The starting design is a 94-residue minibinder that lays its first and fourth helices against a helical face of prephenate dehydrogenase from Colwelliaceae.

Target sequence: MADPVEQQLIDNISQLLKRSIVADSALQQLRAEDKAKFSQVFSNDSPFERKANTFQPYIEEIADDLLIWQQSKSKPLLIKLVKKIEQLFKVLTEFESHYTNKG

Starting design: EEENLSPEERRNAQIFRAVRRAIKAIEEADKSEEAKKVVAEAKKLLKEGKFDEAYESVLKFLEKHRENPDLDLLYNLLKRSYQRAVEEYEEALQ

All structures and binding effects described here come from computation, and none has been measured in a laboratory.

On binder helix 1, R21 and E28 reach the target's E60, D64 and Q71. Along helix 4, L73, L77 and R80 cover a largely nonpolar target strip of I10, I13, S14, L17 and I21. The binder's D70 lies near target E6, while its R84 touches target Q56 and pairs with E60.

What does R21H do on helix 1, where the arginine rests against target E60 and forms a salt bridge with D64? The variant is predicted to bind far more weakly than the start, and it has no reliable pose. Histidine is shorter and mostly uncharged, so it probably cannot serve this acidic patch.

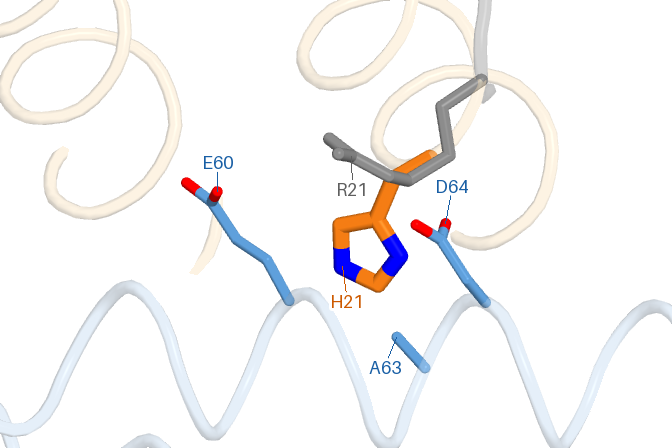
R21H beside target E60, A63 and D64, with the old side chain gray, the new one orange and target residues blue. Each close-up shows one of several predicted models, with close polar atoms joined by dashes; a bond that most other predictions lack is treated as absent in the text.

How does E28D fare, given that this helix 1 glutamate touches and hydrogen-bonds to target Q71? It is disfavored by the calculation, and its placement is uncertain. Aspartate keeps the charge but is one carbon shorter, which may put Q71 out of reach.

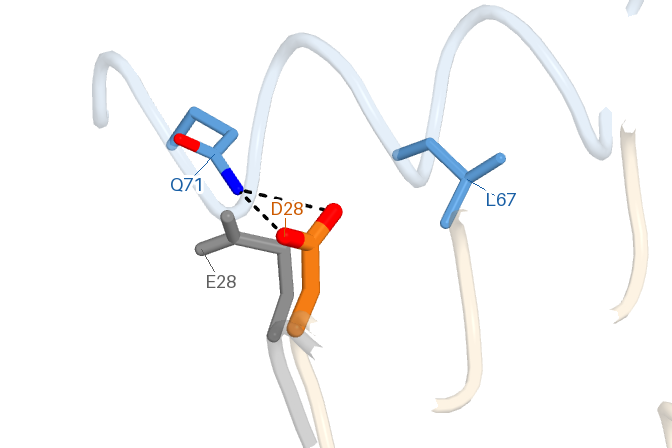
E28D with target L67 and Q71.

What happens when K24H and A25T change two helix 1 residues that only graze target L67? Predicted binding becomes much weaker. With no dependable pose, the contacts offer no explanation, and neither mutation can be blamed alone.

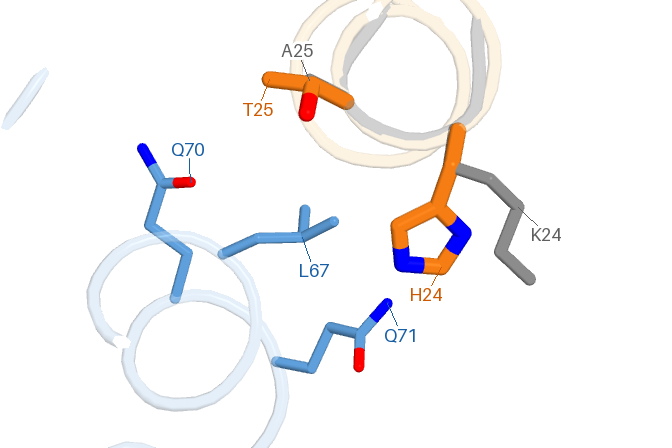
K24H and A25T laid onto the earlier pose, near target L67, Q70 and Q71.

On helix 4, how does N76I affect a position that just brushes target L17? The calculation strongly disfavors it and yields no trustworthy arrangement. A nonpolar side chain near a leucine is chemically plausible, so the cause remains unclear.

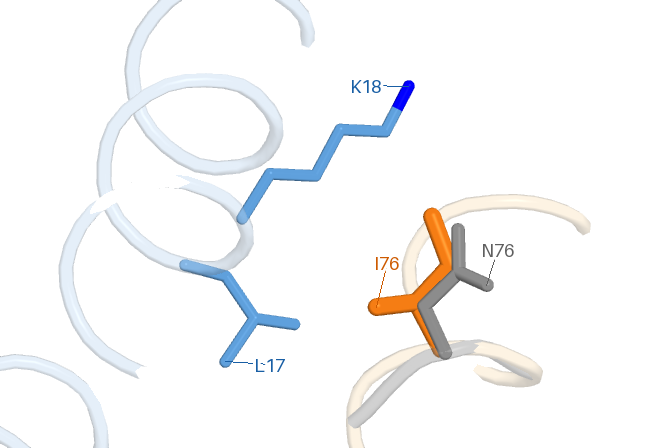
N76I superimposed on the earlier pose, with target L17 and K18.

What follows from E28Q, which turns the glutamate touching target Q71 into an amide? This variant is predicted to bind far more tightly and replaces the start as the running best. The glutamine keeps the contact and hydrogen bond with Q71 and also leans on target L67. Taken with E28D, this suggests that the site needs the longer reach, and that a neutral group sits more comfortably beside leucine.

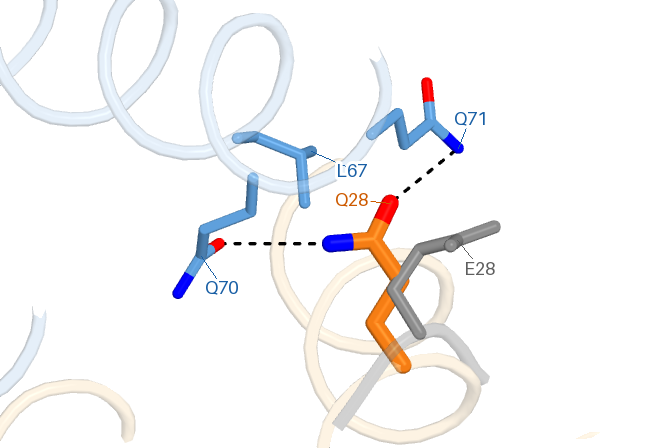
E28Q among target L67, Q70 and Q71.

How does the design respond to S81N, at a helix 4 serine that hydrogen-bonds to target E60 in the running best? Modelled binding is much weaker, with no clear docking position. Asparagine can also form hydrogen bonds, but it may be too large for the space that serine occupies.

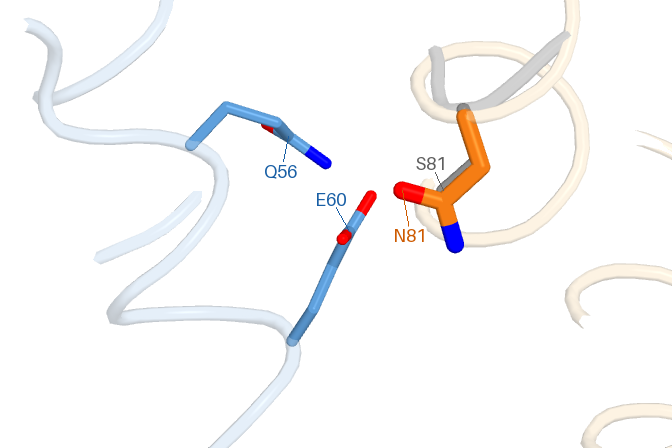
S81N placed on the earlier pose, beside target Q56 and E60.

What comes of pairing R21M with K24F? In the running best, the arginine engages target E60 and D64 while lying near the target's like-charged R50, and the lysine rests on target L67. The pair is heavily disfavored by the calculation and cannot be placed with confidence. Losing the salt bridge is a likely cause, though the phenylalanine could contribute.

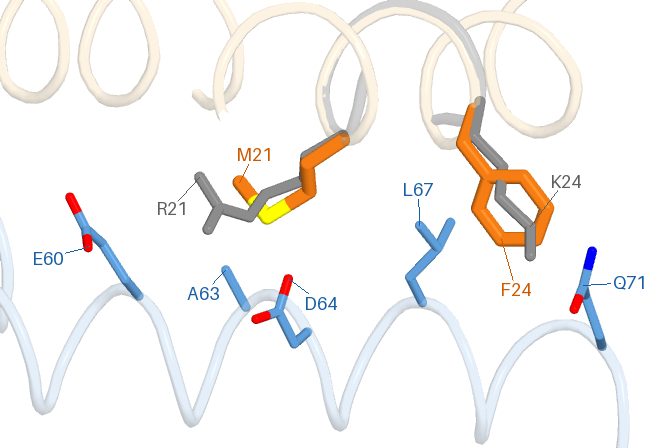
R21M and K24F overlaid on the earlier pose, with target E60, A63, D64, L67 and Q71.

And what of R21W alone, which swaps the partner of target E60 and D64 for a large aromatic? It is predicted to bind far more weakly, and no reliable pose emerges. As with histidine and methionine, the likely problem is that the acidic patch loses a long, positively charged partner.

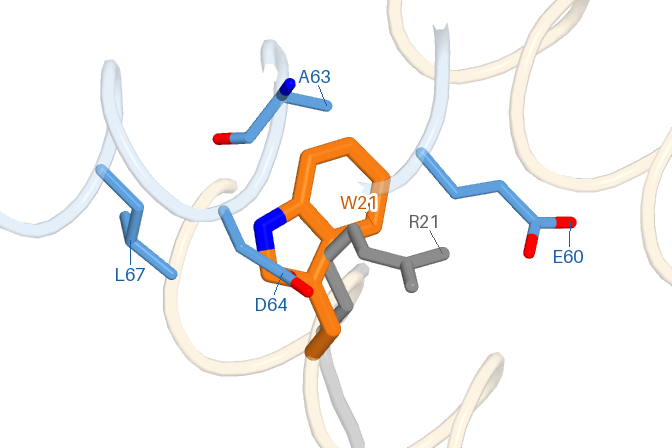
R21W laid onto the earlier pose, near target E60, A63, D64 and L67.

How do A25I and L77E fare together, when the alanine skims target L67 and the leucine presses against target L17? The calculation disfavors them by a wide margin, leaving the binding geometry unresolved. Burying a charge against L17 would probably be costly, but the effect of A25I cannot be separated out.

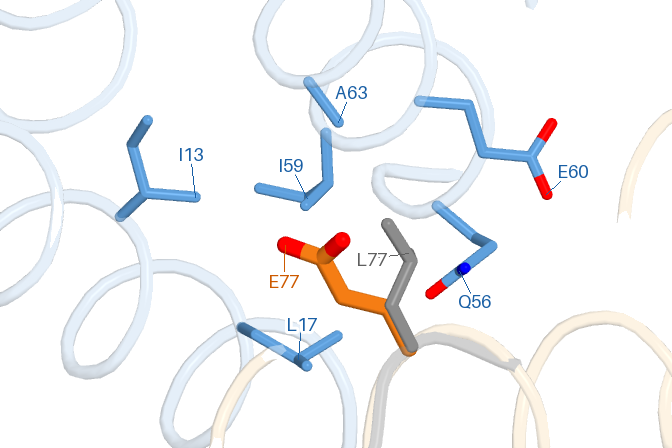
L77E on the earlier pose, with target I13, L17, Q56, I59, E60 and A63.

What does P69M do on helix 4, where proline makes only glancing contact with target Q7 and I10? The variant is expected to bind much more weakly. Methionine reaches target D11, the binder shifts, and its R21 no longer rests against target E60. The new contact seems to come at the expense of the fit elsewhere.

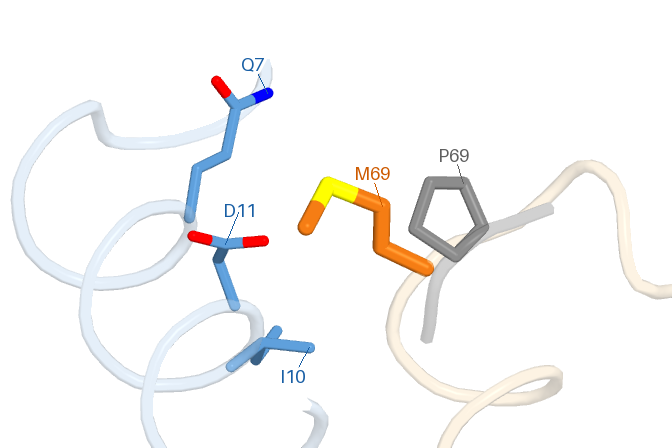
P69M beside target Q7, I10 and D11.

How does P69S compare, changing that same proline near target Q7 and I10? Predicted binding is essentially unchanged, so the running best keeps P69. Serine gains a hydrogen bond to Q7, perhaps worth little at an edge where water competes. Proline itself appears dispensable, which points to methionine's bulk as the earlier problem.

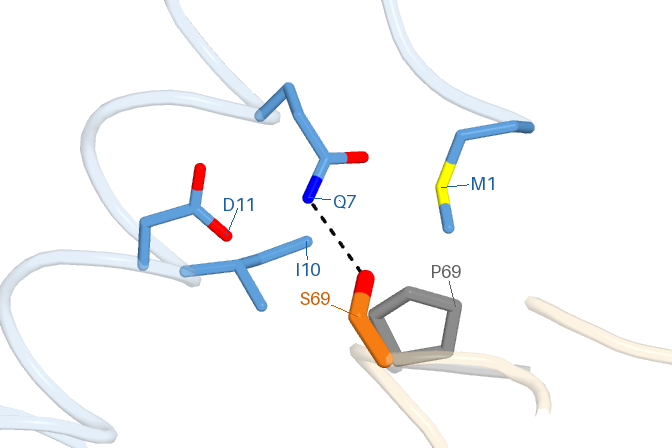
P69S with target M1, Q7, I10 and D11.

What results when R21V and R80N replace two arginines, the first engaging target E60 and D64 and the second lying on target I21 and Q56? Computed binding is far weaker, and the binder's position is uncertain. Valine cannot form the salt bridge, and asparagine may be too short to cover I21, so either or both could be responsible.

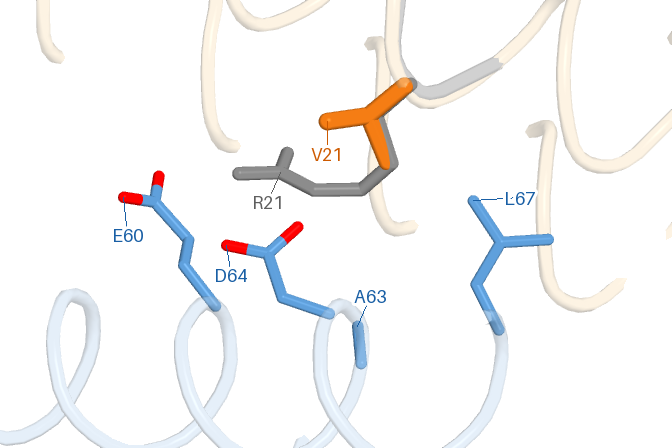
R21V laid onto the earlier pose, with target E60, A63, D64 and L67.

What is the effect of D70N, at a helix 4 aspartate that touches target I10 and lies close to E6? It is strongly favored by the calculation and joins E28Q in the running best. Asparagine retains the I10 contact without placing a negative charge near E6. Because the two side chains are so similar in shape, relief of that repulsion is the likely reason.

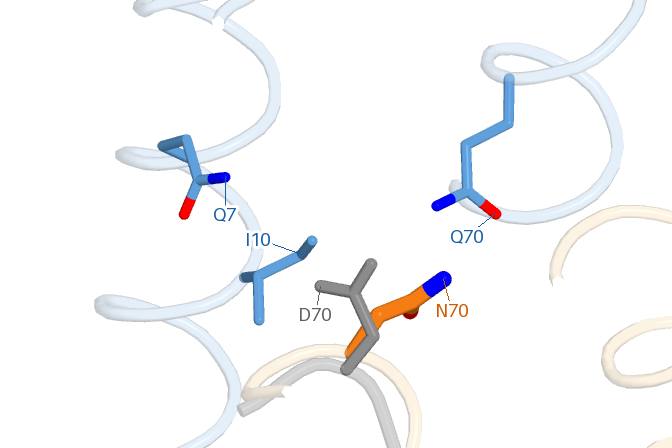
D70N among target Q7, I10 and Q70.

What happens when L77Y puts an aromatic ring in place of the leucine lying against target L17? The variant is predicted to bind far more weakly and lacks a convincing pose. Tyrosine is bulkier and carries a hydroxyl, so this result and the one involving L77E both fit a site suited to a compact, nonpolar side chain.

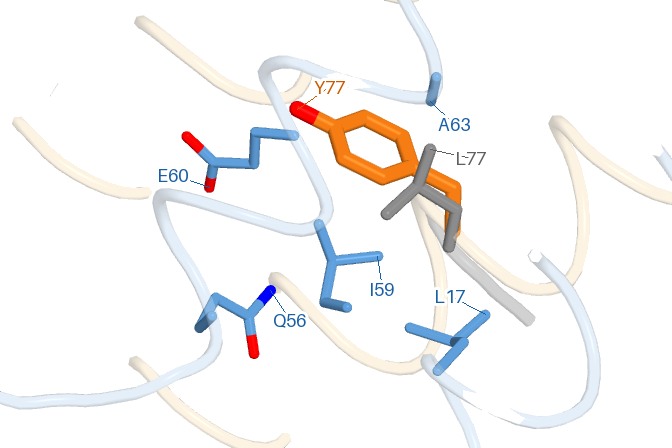
L77Y with target L17, Q56, I59, E60 and A63.

How do L74F and R80Y fare on helix 4, where the leucine has no consistent target contact and the arginine now touches target L17 and I21? The variant is predicted to bind more tightly, and both mutations enter the running best. F74 settles against target A63, L66 and L67, while Y80 lies on target I21 and Q56 and hydrogen-bonds to D24. Elsewhere in the binder, N70 gains a hydrogen bond to target Q70 and R84 a contact with Q56, while L73 leaves target I10 and S81 loses a hydrogen bond to Q56. The rings probably fill the interface more fully, though neither can be credited alone.

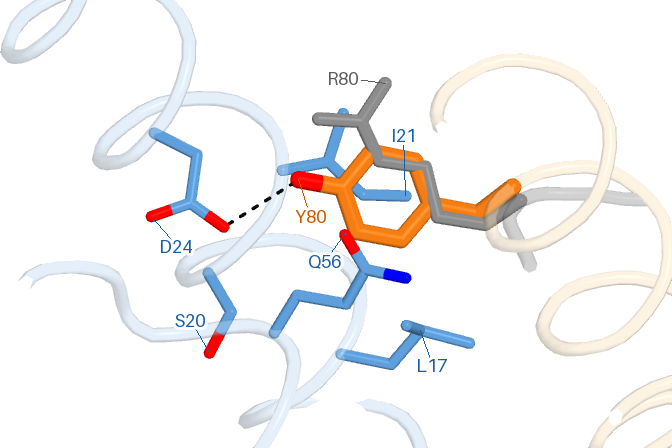
R80Y among target L17, S20, I21, D24 and Q56.

What follows from combining A35G, at a helix 2 position without lasting target contact, with F74M, at the ring touching target A63, L66 and L67? Predicted binding stays about the same, so the running best keeps A35 and F74. Glycine likewise stays clear of the target, methionine retains only the L67 contact, and the binder's R21 now also touches L67. That added contact may offset the loss, or the ring may simply be inessential.

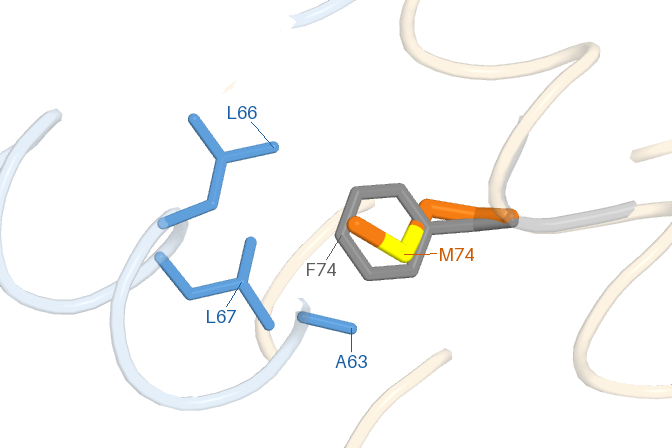
F74M beside target A63, L66 and L67.

The best design overall carries E28Q, D70N, L74F and R80Y. It has a confidently modelled interface and is predicted to bind far more tightly than the start.

Final design: EEENLSPEERRNAQIFRAVRRAIKAIEQADKSEEAKKVVAEAKKLLKEGKFDEAYESVLKFLEKHRENPNLDLFYNLLKYSYQRAVEEYEEALQ

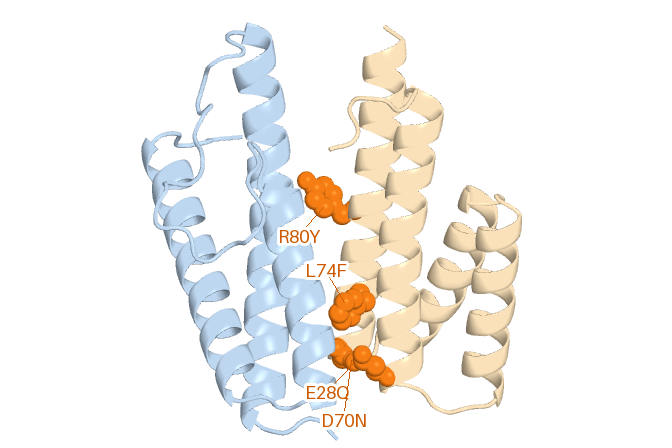
The whole final complex, with the target pale blue, the binder pale orange and side chains that differ from the start as orange spheres.

On binder helix 1, the predictions favor arginine at 21 for target E60 and D64, and a long, neutral amide at 28 for target L67 and Q71. On helix 4, they favor uncharged asparagine at 70, leucines at 73 and 77 along the target's nonpolar strip, and a small hydrogen-bond donor at 81 for target E60. A nonpolar side chain at 74 reaching target L67 is favored in combination with tyrosine at 80 reaching target I21 and D24. The binder's R84 and E91 extend the interface to target Q56 and Q28. The calculations argue against acidic residues at 28 or 70, replacing R21, adding bulk at 69 or 81, and putting a charge or a large polar ring at 77.